# Nanobody side-chain swaps against a Sandaracinus amylolyticus cupin

The target is a cupin type-2 domain-containing protein from Sandaracinus amylolyticus.

Target sequence: MLVASKKVVIKKGEGDAYWFGGVLMEIKVTGRDTGGQMAVVEMTAPANLGAAAPLHTHAGDETLYVLEGTIRVHVGDEVTELLAGSQMHIPRDTWEYYENVSNKTARVLVTYSGAASNIDQFFREAGQRATSRDVSAIPKGAADIATITQIGKKYGIEVKAAPARPQAAAPPR

Starting nanobody, numbered sequentially rather than by an antibody scheme: QVQLQESGGGLVQAGGSLRLSCAVSGIDISDYNLYWYRQAPGKQRELVAIITLYGSTNYADSAKGRFTISRDNTKNTVYLQMDNLKPEDTAVYYCNARFGFSDYWGQGTQVTVSS

All structures and effects on binding described here come from computation, not experiment.

## Phe99Leu

In the predictions, Phe99Leu appears to compromise binding severely. In the starting design, our first template, this CDR3 phenylalanine rests against target Ala53 and Pro54. With leucine, no reliable complex emerges. The smaller, branched side chain may fill too little of that nonpolar surface in this setting. The template stays.

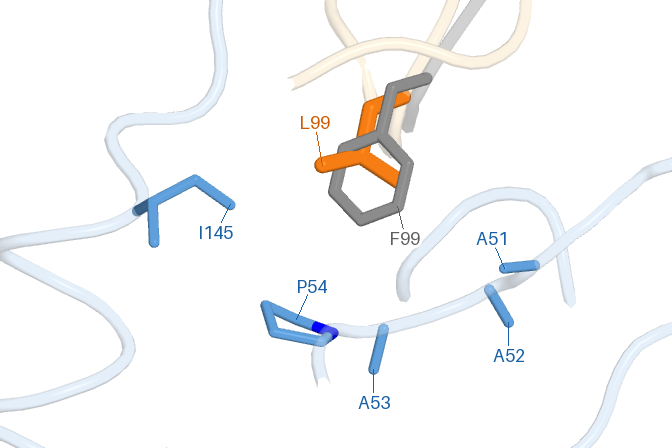
Phe99Leu near target Ala53 and Pro54, with the old side chain gray, the new one orange and target residues blue. The close-ups each come from a single predicted structure, whose polar contacts are dashed; the discussion ignores those that don't recur across predictions.

## Ser56Glu + Arg98Lys + Phe101Trp

Calculations indicate that this candidate strongly disfavors complex formation, and it is dropped. In the template, CDR2 Ser56 hydrogen-bonds to target Arg72 and Glu99. In CDR3, Arg98 grazes target Asn48, while Phe101 lies against target Gly21 and Pro139 to Gly141. The candidate has no dependable placement. Charge repulsion from target Glu99 is one possible cause, but no swap can be singled out.

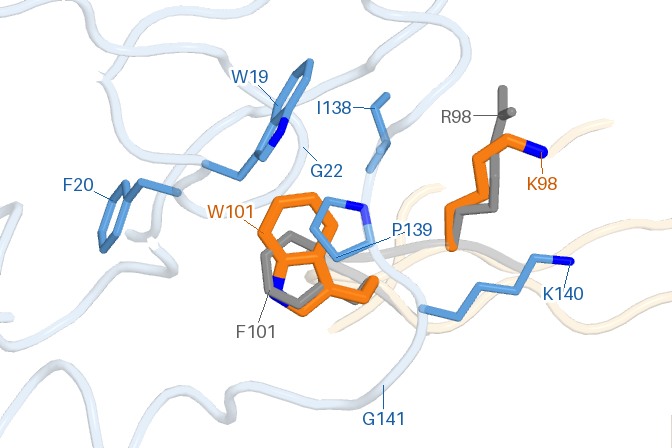
Phe101Trp and Arg98Lys, overlaid on the template's pose, with target Trp19, Phe20 and Ile138 to Gly141.

## Asn33Gln

Asn33Gln is predicted to make the binder less potent. Both CDR1 amides hydrogen-bond to the backbone of target Leu49 and Ala51, but glutamine no longer packs against Ala51. Binder Ile50, Thr52 and Leu53 also lose packing, despite gains elsewhere, including a salt bridge from binder Asp103 to target Lys140. The extra methylene may hold CDR2 slightly away from the surface. Asn33 is retained.

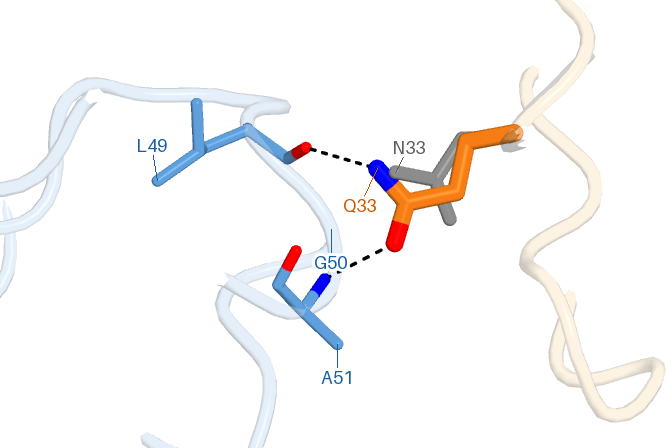
Asn33Gln beside target Leu49, Gly50 and Ala51.

## Phe99Tyr

Phe99Tyr appears neutral for modelled binding. The pose shifts, the ring moves from target Ala53 and Pro54 to Ala52, and binder Phe101 loses touch with target Gly21. Keeping an aromatic ring may explain why this swap is tolerated where leucine alone is not. The template is unchanged.

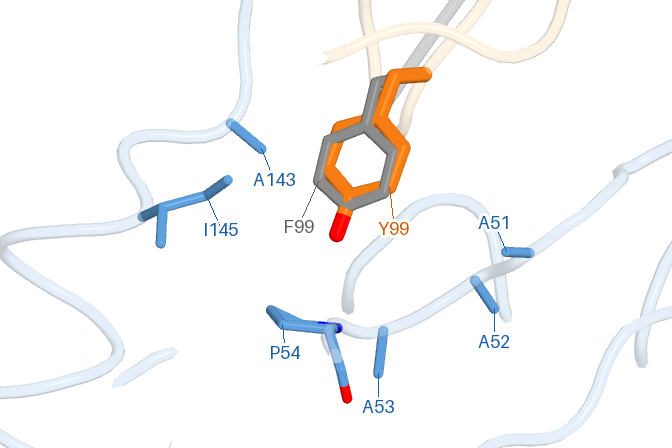
Phe99Tyr with target Ala52, Ala53 and Pro54.

## Phe101Gln

Our calculations find Phe101Gln neutral toward complex formation, so Phe101 stays. Glutamine gives up the ring's contacts with target Gly21 and Gly141, keeps Pro139 and Lys140, and adds Ile138 and a hydrogen bond to Gln128. Binder Ser102 loses its backbone bond to target Gly141. The gains and losses seem to cancel.

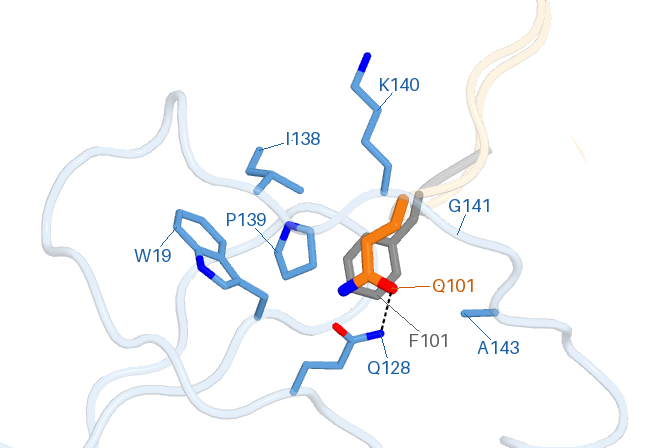
Phe101Gln among target Gln128 and Ile138 to Gly141.

## Asp28Ala + Leu53Trp + Phe99Leu

These swaps render the binder less potent in the model. CDR1 position 28 makes no lasting contact before or after. The nanobody docks differently: CDR2 position 53 leaves target Ala51 for Lys140, and position 99 leaves target Ala53 and Pro54 for Lys140 and Gly141. Abandoning the original surface plausibly explains the loss, though the responsible swap is uncertain. None is kept.

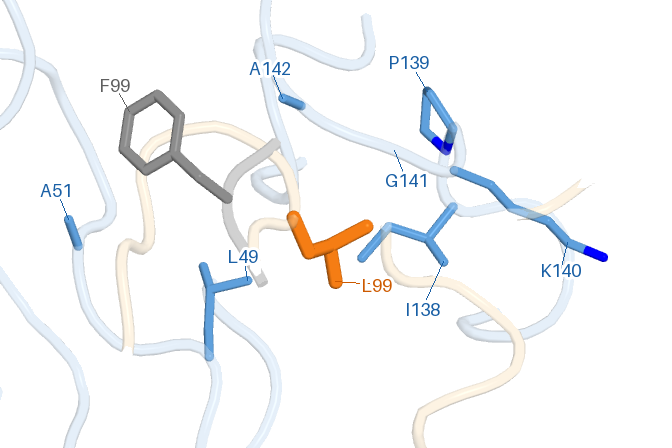
Phe99Leu with target Lys140 and Gly141.

## Asp28Asn + Ser56Ile + Phe99Asp

This combination appears to compromise predicted binding heavily and yields no credible complex. Binder Asp28 has no stable partner to lose. Isoleucine, however, cannot reproduce Ser56's hydrogen bonds to target Arg72 and Glu99, and aspartate brings charge to a position facing nonpolar target Ala53 and Pro54. Either could be damaging. The template stands.

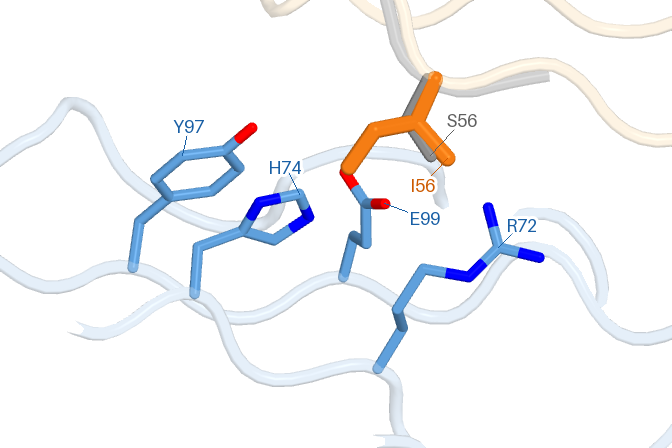
Ser56Ile, overlaid on the template's pose, near target Arg72 and Glu99.

## Ser56Asn

Calculations indicate that Ser56Asn alone strongly disfavors complex formation, leaving no trustworthy pose. Asparagine can hydrogen-bond, so polarity seems insufficient here. Serine's short hydroxyl side chain probably fits between target Arg72 and Glu99 in a way that larger groups cannot, consistent with the glutamate and isoleucine candidates. Ser56 stays.

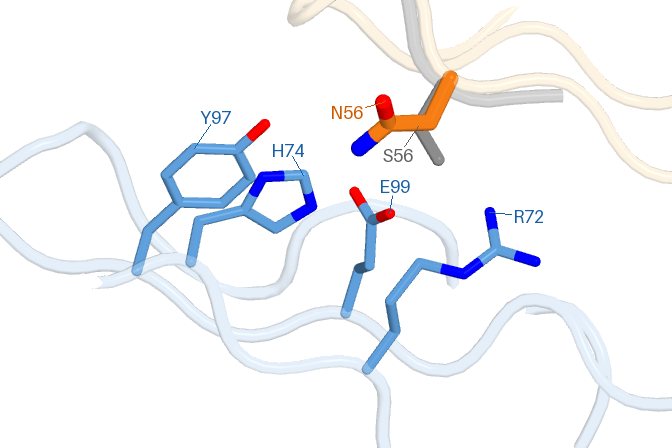
Ser56Asn, overlaid on the template's pose, with target Arg72, His74, Tyr97 and Glu99.

## Asp28Leu + Gly100Thr

This pair leaves the binder neither more nor less potent in the predictions. Leu28 reaches target Arg165, where aspartate has no steady contact. In CDR3, Thr100 settles against target Gly21, which glycine only brushes. These modest contacts may bury too little surface to matter, and neither swap is adopted.

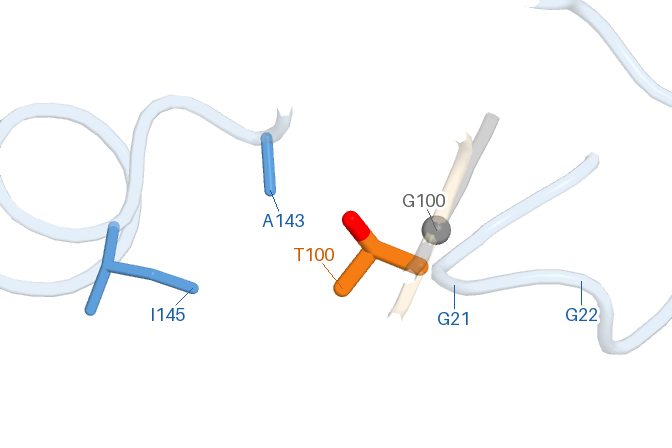
Gly100Thr beside target Gly21 and Gly22.

## Asp31Tyr + Gly100Leu

Asp31Tyr + Gly100Leu appears to boost modelled binding. CDR1 Asp31 merely skims target Ala162, whereas tyrosine packs against both Ala162 and Ile145. Leu100 extends to target Phe20 and Ile148, beyond the reach of glycine or threonine. Covering these hydrophobic residues likely outweighs the loss of binder Thr52's hydrogen bond to target Glu99, though the two swaps' shares are unknown. This candidate becomes the template.

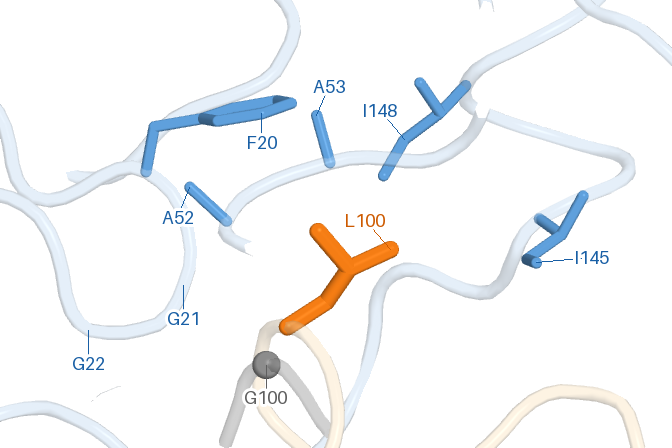
Gly100Leu with target Phe20, Ile145 and Ile148.

## Ser30Met + Tyr54Ile

Our calculations find this pair neutral toward complex formation. CDR1 Met30, like serine, only grazes target Ala162 and Pro163. CDR2 Tyr54 contacts target Ala51, Pro54, Leu55 and Tyr97 and hydrogen-bonds to the Leu55 backbone. Isoleucine instead meets target His74, Tyr97 and Glu99 in a shifted pose. Binder Thr52 regains its bond to target Glu99, while binder Arg98 loses one to the target Asn48 backbone. The exchange looks even, and the template stays.

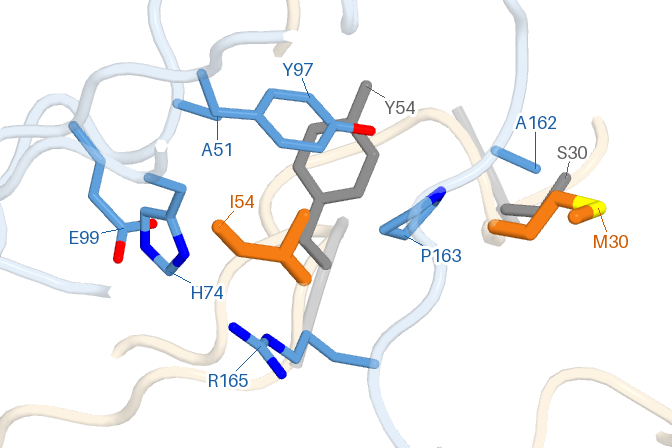
Tyr54Ile and Ser30Met with target His74, Tyr97, Glu99, Ala162 and Pro163.

## Gly55Phe

Gly55Phe makes the binder neither more nor less potent, as computed. This CDR2 position has no persistent target contact with either residue, so the ring presumably finds nothing useful to cover. Gly55 is retained.

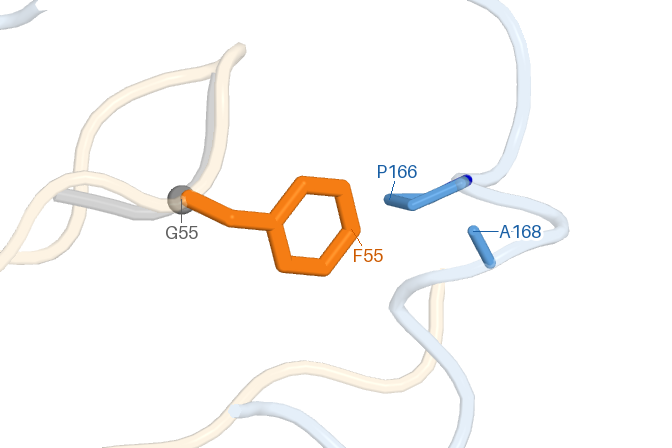
Gly55Phe with target Pro166 and Ala168.

## Arg98Tyr

Arg98Tyr appears neutral for predicted binding. It trades a hydrogen bond to the target Asn48 backbone for packing on target Leu49. Contact with target Ile145 passes from binder Tyr31 to Leu100, and binder Tyr54 loses target Pro54. Contacts seem to be redistributed with no net benefit, and the template is unchanged.

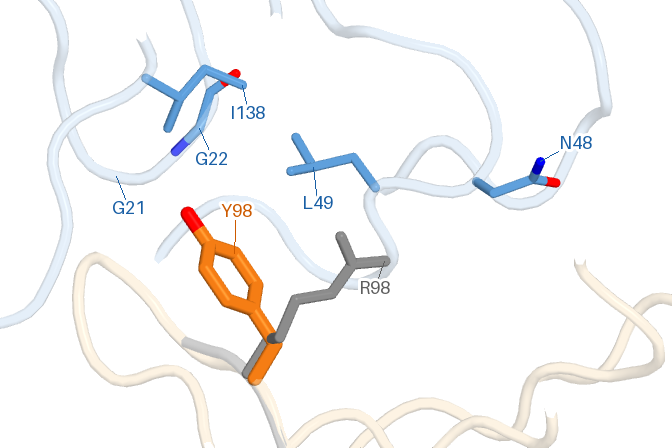
Arg98Tyr beside target Asn48 and Leu49.

## Thr52Ser

Calculations indicate that Thr52Ser favors complex formation, and it enters the template. Threonine here packs on target Gly50, while serine hydrogen-bonds to target Glu99. Binder Ile50 moves from target Val101 to Asn48, binder Ser56 picks up Val101, and binder Asn58 gains a hydrogen bond to Asn48. Some packing on target Ala51 and Pro54 is lost. Threonine can also bond to target Glu99 in other candidates, so the advantage may lie in removing a methyl group and letting CDR2 settle.

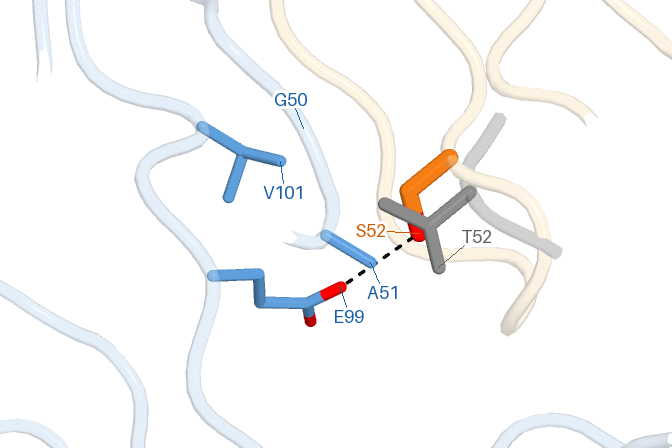
Thr52Ser near target Gly50, Glu99 and Val101.

## Ser30His + Phe99Leu + Leu100Tyr

These swaps render the binder more potent in the predictions, and all are kept. His30 packs on target Ala162 and Pro163, where serine scarcely reaches Pro163. Tyr100 preserves leucine's contacts with target Phe20 and Ile148 and adds Ala53, Pro54 and Ile145. Leu99 keeps target Pro54 and exchanges Ala53 for Ile145. In CDR1, Tyr31 gains a hydrogen bond to the target Ala162 backbone and Tyr32 reaches target Ile145, while a few contacts elsewhere lapse.

Phe99Leu alone is very costly in the starting design. Here the neighboring Tyr100 may supply the missing aromatic coverage, although no candidate isolates that effect.

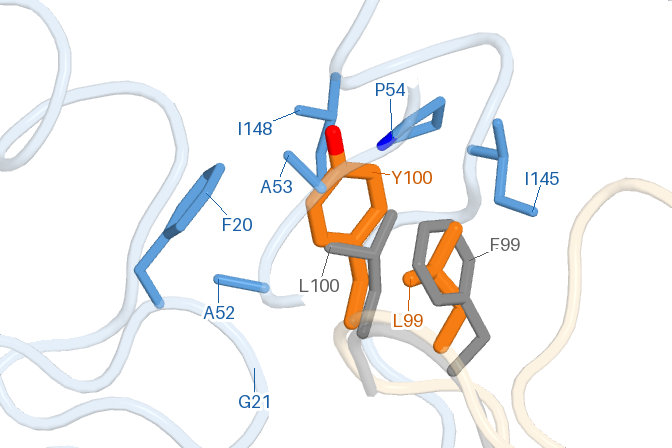
Leu100Tyr and Phe99Leu with target Phe20, Ala53, Pro54, Ile145 and Ile148.

## The resulting design

The best design carries Ser30His + Asp31Tyr + Thr52Ser + Phe99Leu + Gly100Tyr. It is predicted to bind far better than the starting nanobody, with a confidently modelled interface.

Final sequence: QVQLQESGGGLVQAGGSLRLSCAVSGIDIHYYNLYWYRQAPGKQRELVAIISLYGSTNYADSAKGRFTISRDNTKNTVYLQMDNLKPEDTAVYYCNARLYFSDYWGQGTQVTVSS

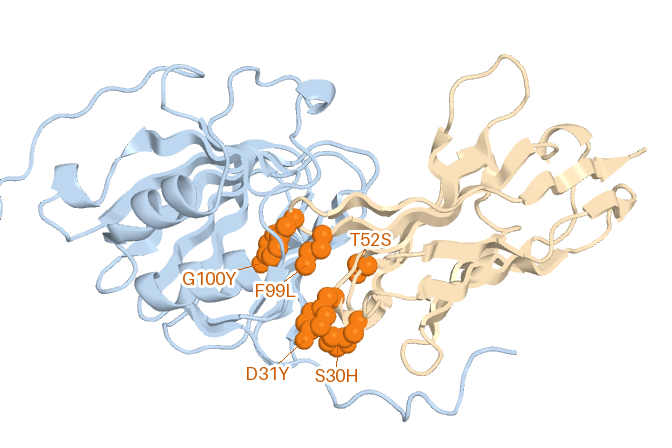
The final complex, with the target pale blue, the binder pale orange and side chains that differ from the start as orange spheres.

## What the predictions favor

The predictions favor large nonpolar or aromatic side chains at binder positions 99 and 100, covering target Phe20, Ala53, Pro54, Ile145 and Ile148. Every well-performing candidate has a ring at one of these two positions. Beside them, binder Phe101 spreads across target Trp19 to Gly21 and the loop around Pro139, although glutamine is tolerated in the starting design. Binder His30 and Tyr31 add ring contacts around target Ala162, each introduced only alongside other swaps.

The polar contacts favor short side chains: binder Ser52 facing target Glu99, binder Ser56 between target Arg72 and Glu99, and binder Asn33 against the backbone of target Leu49 and Ala51. Binder Tyr35 and Asn58 also supply hydrogen bonds around target Asn48, but are never varied.

The results argue against enlarging binder residues 33 or 56, or removing the ring at 99 while 100 is still glycine. The swaps tried at binder positions 28, 54, 55 and 98 bring no predicted gain.